A tryptophan, the bulkiest of side chains, stands out at a largely helical site on terminase from Burkholderiaceae. A minibinder of 63 residues lies against this site. Every structure here is a model, and every gain, loss or tie is a computed estimate rather than a measurement.

The target, possibly a single domain of the protein: MAKSKPPRKKYDPRKMQRRIEAKETAFVKRLIRESEAREMTHDDLKRLALAYHGAFATLRLVGGHDAFKDVAAAMLIAEEFARIGIGAEFKPEIDEALKALERLQHRAIGRDGKAGTGRWVLDGDGLKAVGKGMAAYDCQMEVATYGELREAVLVAAEKNDQRWAVDAVNDVLKEAA

The starting binder: DLNISFNKLFPILMAFLINQLAEILKNSGGDSDEAKKAAKKIVKKIEKIIEIAEEKEKKEEKR

A model of the two together, with the target as the first chain:
């Protein structure tokens, strides 16, 4: 007569399953990173350009803090591209664009606790400088790979208090050592 | 220290990763249940990043 008891336990199948899942996850993450070694498609470049040129158009025509933040992020990414050798010849234009954005921020927010204007509108010199920086960024995007863009974005994000994004993306893409 | 936002950019970058995942599953590792399961877990993490960035963007779009 069979005794009514739980089935005999073998090796812990949940531990083996977790090991298989970890190996497959690491494999998939490695393939993503290899796939990122490609230049961006025209459609993906258009998607990016709609975002950052849309932000610049808003900043140019209306102004605004949200548009400023998007354009400033773009110029910091452009600075990282130049640092790693992508469009490095455009560093003077990117630097002048960043200086113009810094001056606008100082006017809008104020400095050392002093009240700012609250107005996020570029002056004529600033519009020219930022426009040249945005044109440099277009050129950089045309030749960057997906991986180069991701790394430039993550470096810019880490330098500018966006650690949540850096940690999240690394969790997606990092493999175990 | 410029005041910046990646809230519109990150969903676009994450969409690129999802598309690359879809291509990988189609071409190399997509036949096994384990590879599909691993890819779905990664997609969930990517979707969470997109949600967080979109929620941050909504808060910052108040004018």
């Amino acid at each position: 007569m069979a005794k009514s008891k739980p089935p005999r336990k073998k090796y812990d199948p949940r531990k083996m399953q977790r090991r298989i899942e970890a190996k497959e996850t690491a494999f998939v993450k490695r393939l993503i990173r290899e796939s990122e070694a490609r230049e961006m498609t025209h459609d993906d470049l258009k998607r990016l350009a709609l975002a950052y040129h849309g932000a610049f158009a808003t900043l140019r025509l209306v102004g605004g803090h949200d548009a400023f933040k998007d354009v400033a992020a773009a110029m910091l990414i452009a600075e990282e591209f130049a640092r790693i050798g992508i469009g490095a010849e455009f560093k003077p234009e990117i630097d002048e664009a960043l200086k113009a954005l810094e001056r606008l921020q100082h006017r809008a927010i104020g400095r050392d606790g002093k009240a700012g204007t609250g107005r996020w509108v570029l002056d004529g010199d600033g519009l020219k400088a930022v426009g040249k920086g945005m044109a440099a960024y277009d050129c950089q995007m045309e030749v960057a790979t997906y991986g180069e863009l991701r790394e430039a974005v993550l470096v810019a994000a880490e330098k500018n208090d966006q650690r949540w994004a850096v940690d999240a993306v690394n969790d997606v893409l990092k493999e175990a050592a | 220290d410029l005041n910046i936002s990646f809230n519109k950019l990150f969903p676009i970058l994450m969409a690129f990763l999802i598309n690359q995942l879809a291509e990988i599953l189609k071409n190399s590792g997509g036949d096994s249940d384990e590879a599909k399961k691993a890819a779905k877990k990664i997609v969930k993490k990517i979707e969470k990043i997109i949600e967080i960035a979109e929620e941050k963007e909504k808060k910052e779009e108040k004018r």

The binder begins with a loop that runs past target Q105 and A73. Its first helix lies along target L48 and V153, and its second reaches target V28 and the tryptophan, W164. Each variant is compared with the running best, initially this starting design, and edit positions always refer to the binder.

What happens with N to G at position 3, A to E at 35 and I to Y at 42? The variant scores far below the running best. In the binder's loop, G3 keeps a backbone hydrogen bond to target Q105 but loses contact with K69. In the second helix, E35 reaches target F27, while Y42 hydrogen bonds to target T25 and leaves K29 and I32. The new contacts apparently do not repay those lost.

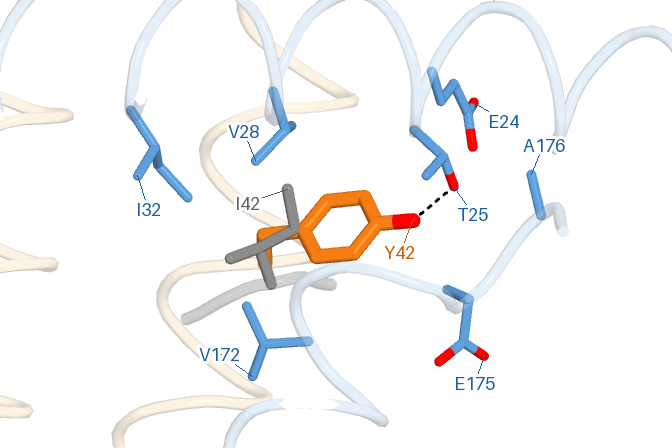
I to Y at binder position 42, with the old side chain gray, the new one orange and target residues, including T25, V28 and I32, blue. The close-ups each come from a single predicted structure, whose polar contacts are dashed; the text goes by what most predictions agree on, which may be fewer bonds.

How does the binder take L to F at position 2, F to Y at 6 and E to A at 34? It scores far below the running best and cannot be placed reliably on the target. Binder L2 had rested against target A72 and L101, F6 among target A73, I77 and V153, and E34 beside target E24. A hydroxyl may suit the greasy surroundings of position 6 poorly, but no edit is tested alone.

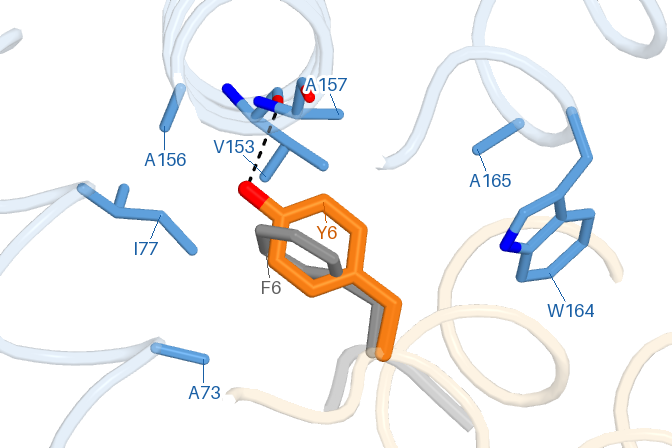
F to Y at position 6, with target A73, I77 and V153.

What comes of F to Q at position 10, L to M at 13 and R to Y at 63? This combination falls far below the running best, with no trustworthy placement. Binder F10 had covered target V153, W164 and A165, and L13 had met target L149 and V153, while R63 had no lasting partner. A polar amide on that hydrophobic patch is a plausible cost.

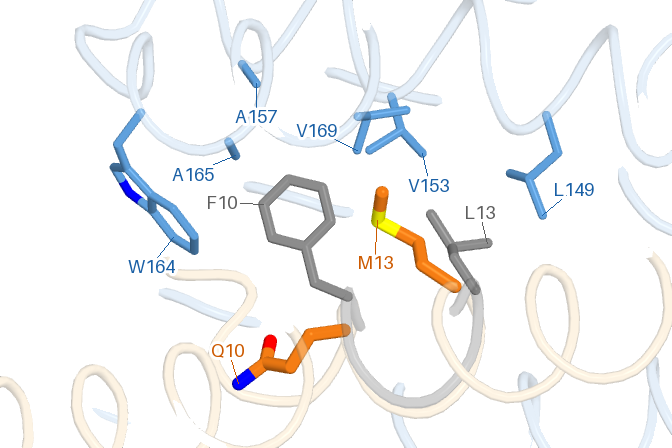
L to M at position 13 and F to Q at 10, laid onto the earlier design's pose, with target L149, V153 and W164.

And L to M at position 9 with F to I at 10? The pair scores above the running best, and both edits are carried forward. In the first helix, L9 met only target V153, whereas M9 also reaches target L48, Y52 and I77. Binder I10 gives up V153 but stays against target W164 and A165. Methionine's long, flexible chain probably fits this hydrophobic surface better, though the credit belongs to the pair.

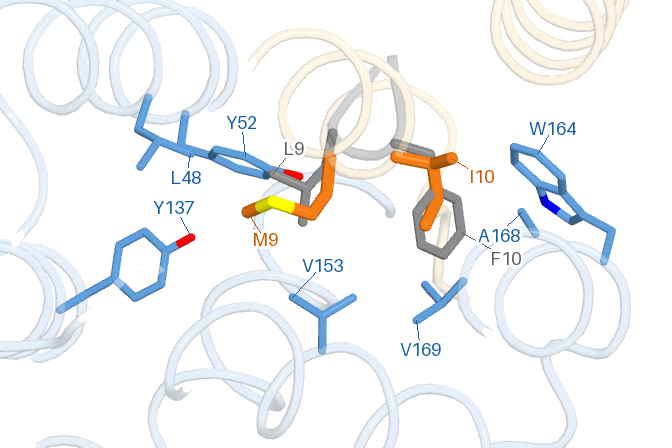
L to M at position 9 and F to I at 10, with target L48, Y52, V153 and W164.

On this new background, what do N to G at position 3, A to E at 35 and I to Y at 42 do? They again score far below the running best. Binder G3 loses the asparagine's hydrogen bond to target H65 and its contact with K69. Binder E35 forms a salt bridge with target R30, and Y42 trades target T25 and K29 for V172. Glycine may also leave the loop too flexible.

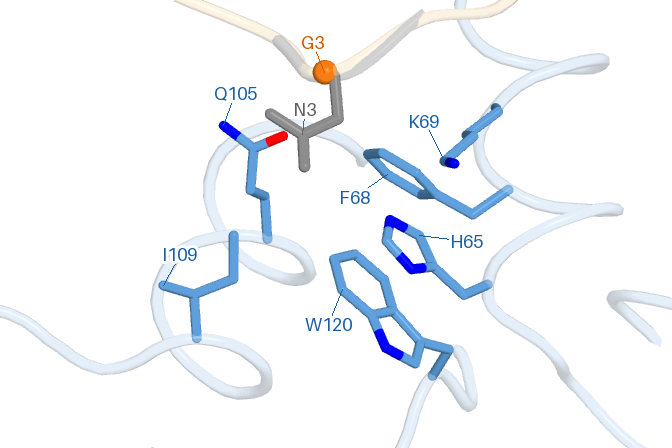
N to G at position 3, with target H65, K69 and Q105.

Where do N to L at position 7 and M to L at 14 lead? The result is far below the running best. Both first-helix residues had only grazed the target, and now L7 lies against target W164 and L14 against V169. Binder L17 loses target L173 and the loop sheds contacts, but the contacts do not clearly explain so large a drop.

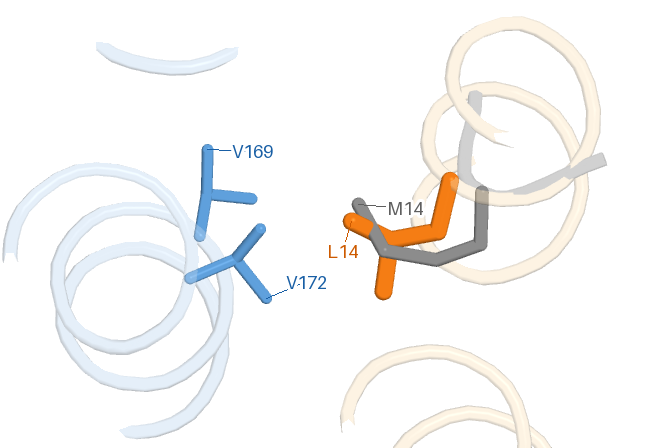
M to L at position 14, with target V169 and V172.

What about F to V at position 6 and R to Y at 63? The variant scores about level with the running best, which stays in place. Binder V6 loses target A73, A156 and A165, keeps I77, V153 and A157, and adds a backbone hydrogen bond to Q162. Binder Y63 finds no steady partner but removes a positive charge near target K69. A smaller hydrophobic residue seems tolerable at position 6, unless the relieved repulsion hides a cost.

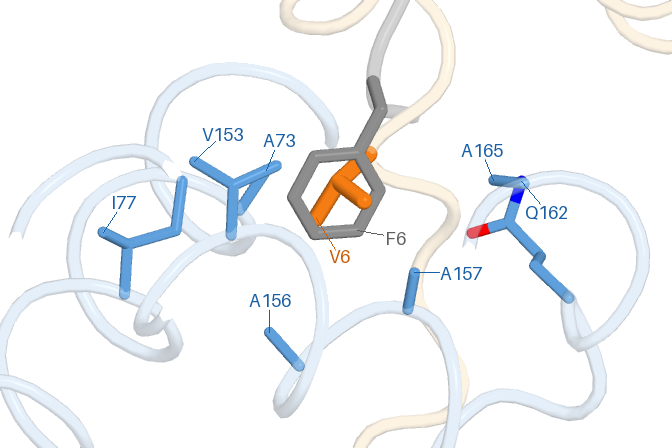
F to V at position 6, with target I77, V153, A157 and Q162.

How do F to N at position 6, F to L at 16 and A to F at 35 fare? Together they score below the running best. Binder N6 leaves the hydrophobic cluster around target I77 and V153 for Q162 and a backbone hydrogen bond to W164. Binder L16 keeps target Y146 but trades D44 and L48 for L149 and R150, while F35 gains target F27, V28 and L31. Unlike valine, polar asparagine abandons the cluster, which may account for some of the loss.

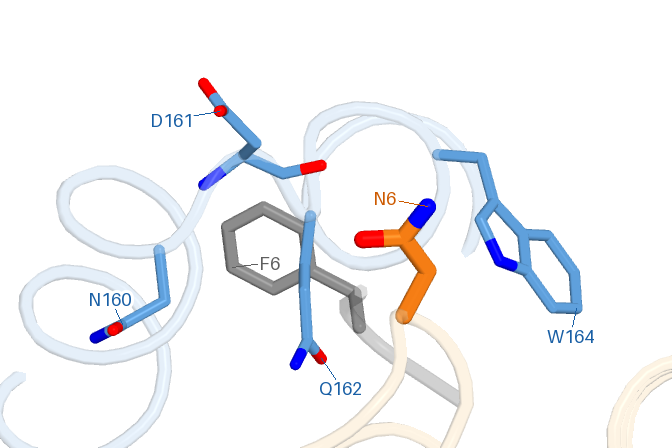
F to N at position 6, with the old binder laid onto the new pose, beside target Q162 and W164.

What follows from I to S at position 4 and K to E at 56? The design scores far below the running best, and its position on the target is uncertain. Binder I4 had nestled against target A72, A73 and L76, and K56 against W164. Small, polar serine would probably leave that first patch uncovered, although the charge reversal could matter too.

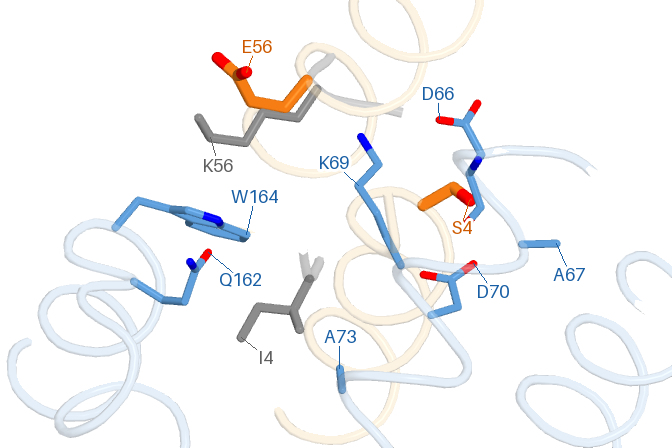
I to S at position 4 and K to E at 56, laid onto the earlier design's pose, with target K69, A73 and W164.

What is the effect of N to K at position 3, I to F at 12 and Q to N at 20? This variant scores above the running best and replaces it, with all three edits retained. Binder K3 exchanges target H65, K69 and Q105 for a salt bridge with D161. Binder F12 spreads from target L48 to R47 and A51 as well. Binder N20 leaves target S35 to hydrogen bond with R38 and touch Y146. Charge pairing, a broader hydrophobic face and a well-placed amide could each contribute.

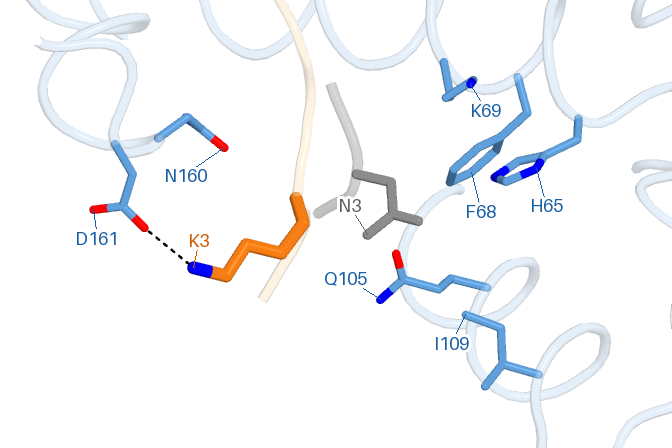
N to K at position 3, with target H65, K69, Q105 and D161.

How does D to N at position 1 work alongside A to F at 53? The two score far below the running best. Binder N1 keeps the backbone hydrogen bond to target Q105, and F53 extends from target W164 to A165 and V169. However, the binder shifts, and its F6 loses target L76 and N160. The added ring may be nudging it out of position.

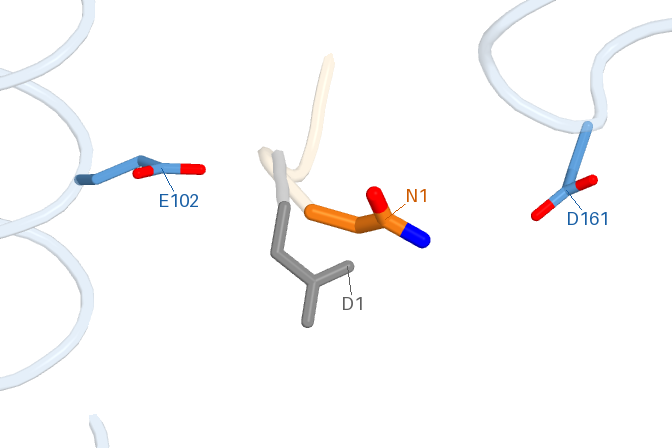
D to N at position 1, with target E102 and D161.

What do L to F at position 2, F to D at 16 and L to N at 21 bring? They score far below the running best, leaving no dependable model of the complex. Binder L2 had touched target F68 and L101, F16 target D44, L48 and Y146, and L21 target V28 and I32. Two hydrophobic residues turn polar, and the new aspartate might be repelled by target D44.

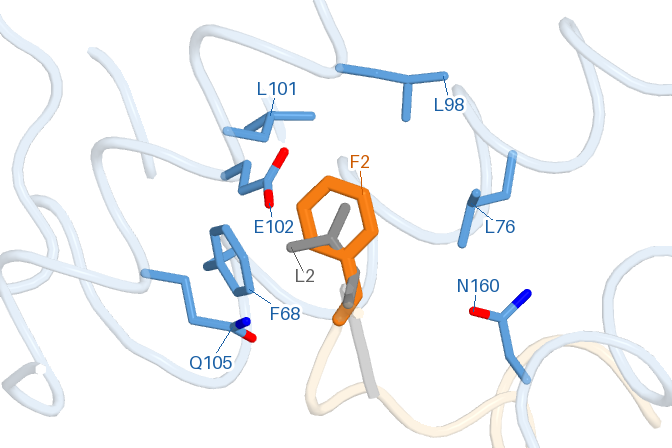
L to F at position 2, with target F68, L101 and Q105.

What happens with I to V at position 4 and L to M at 13? Conservative as they are, these edits score far below the running best. The shorter V4 keeps target A73 and L76 but loses K69, A72 and the backbone hydrogen bond to N160. Binder M13 retains the leucine's partners, target L149, R150 and V153. The visible changes point to the loop, though methionine is not cleared.

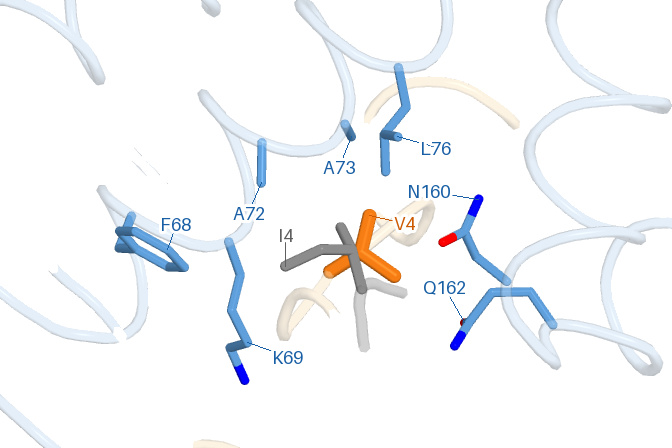
I to V at position 4, with target K69, A72, L76 and N160.

Where does the design land with N to Q at position 7, F to G at 16 and L to T at 17? It lands far below the running best. Binder Q7 loses the hydrogen bond to target Q162, G16 hardly reaches target D44 and Y146, and T17 lets go of target E36 and L173. The binder shifts, plausibly because its first helix has lost so much hydrophobic bulk. Glycine also tends to destabilize helices.

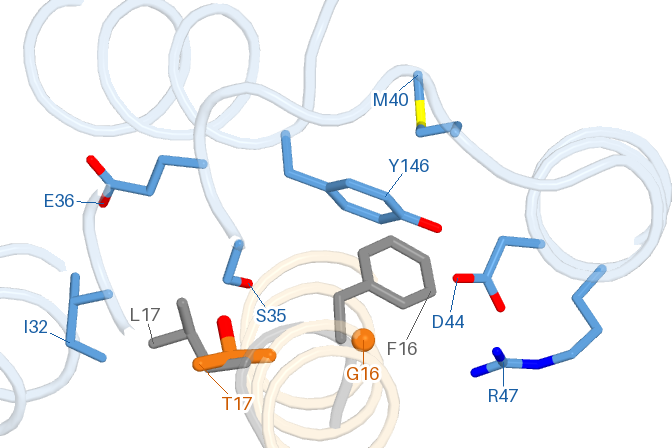
F to G at position 16 and L to T at 17, with target E36, D44 and Y146.

How about I to L at position 4 and F to S at 12? The pair comes in far below the running best. Binder L4 keeps the isoleucine's packing partners but not its backbone hydrogen bond to target N160. Binder S12 makes no lasting contact where the ring had covered target R47, L48 and A51, and the binder moves. Losing that cover is a likely cost.

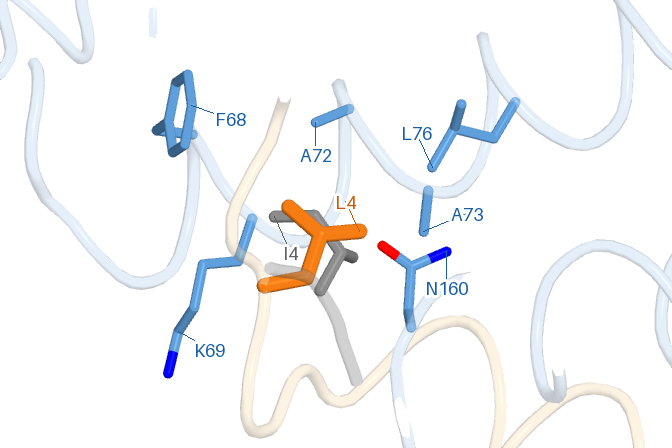
I to L at position 4, with target A72, A73, L76 and N160.

What results from I to Y at position 4 and N to E at 20? The variant scores far below the running best, without a reliable docking position. Tyrosine may be too large for the space binder I4 occupied beside target A72, A73 and L76. Glutamate could in principle pair with target R38, the hydrogen bond partner of binder N20, but no such pairing can be confirmed.

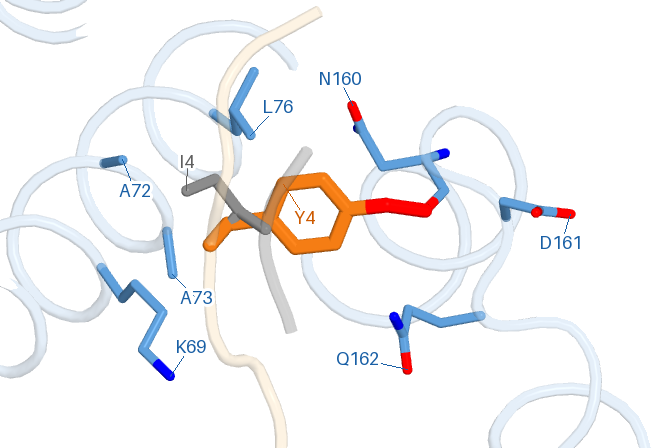
I to Y at position 4, with target A72, A73 and L76.

How do S to G at position 5, A to R at 35 and I to L at 49 compare? They score far below the running best, and the binder's placement is unresolved. Binder S5 and A35 had only brushed the target, while I49 rested on target A168. These sparse contacts do not explain the outcome.

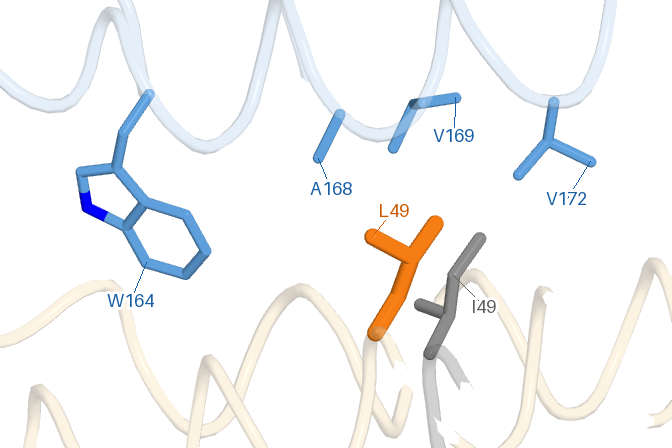
I to L at position 49, with target W164, A168 and V172.

What of L to A at position 2, L to R at 25 and E to Y at 60? This set scores far below the running best and yields no convincing arrangement. Binder L25 and E60 were marginal to the interface, whereas L2 touched target F68, L101, E102 and Q105. Since phenylalanine at position 2 also accompanied large drops, leucine's size may suit that spot.

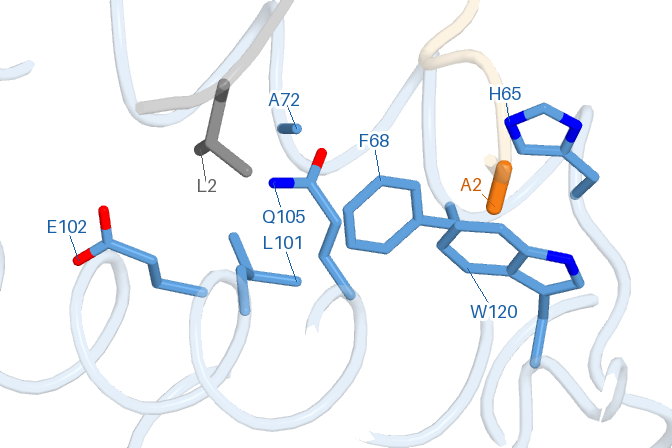
L to A at position 2, laid onto the earlier design's pose, with target F68, L101 and Q105.

What do I to E at position 24 and I to Y at 46 produce? The variant scores far below the running best. Binder E24 gains a salt bridge with target R38 but gives up L31 and S35, while Y46 still meets target V172. Farther off, binder M9 loses target L48 and F12 loses R47. An exposed salt bridge may be poor compensation for hydrophobic packing.

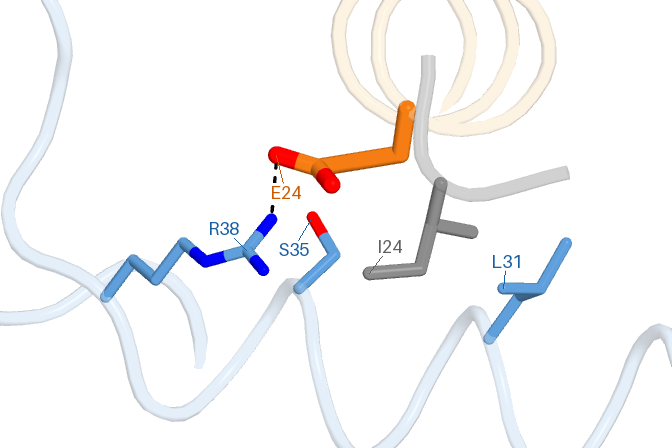
I to E at position 24, with target L31, S35 and R38.

The best design overall carries K3, M9, I10, F12 and N20. It scores far above the start, and its interface is predicted with confidence.

Its sequence: DLKISFNKMIPFLMAFLINNLAEILKNSGGDSDEAKKAAKKIVKKIEKIIEIAEEKEKKEEKR

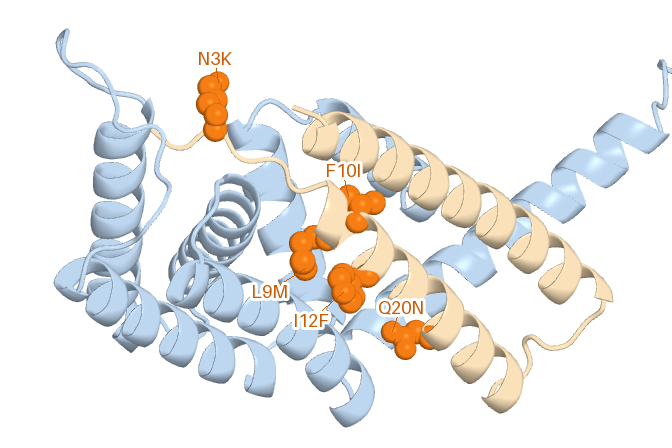
The whole final complex, with the target pale blue, the binder pale orange and side chains that differ from the start as orange spheres.

The predictions favor a close-fitting hydrophobic loop: binder L2 against target F68 and L101, I4 against target A72, A73 and L76, and F6, or perhaps valine, beside target I77 and A157. Along the first helix they favor binder M9, I10, F12, L13 and F16, covering target L48, Y146, V153 and W164. Binder L21, I24 and I42 extend this hydrophobic cover to target V28, L31 and I32. Polar residues belong where they have partners, as binder K3 has in target D161 and binder N20 in target R38.

Because the edits came in groups, these preferences are inferences. They argue against resizing positions 2 and 4, placing glycine at 3, 5 or 16, making the hydrophobic positions polar, and adding aromatic bulk at 42, 46 or 53. For this target, the models favor a well-fitted hydrophobic face with a few paired polar residues around it.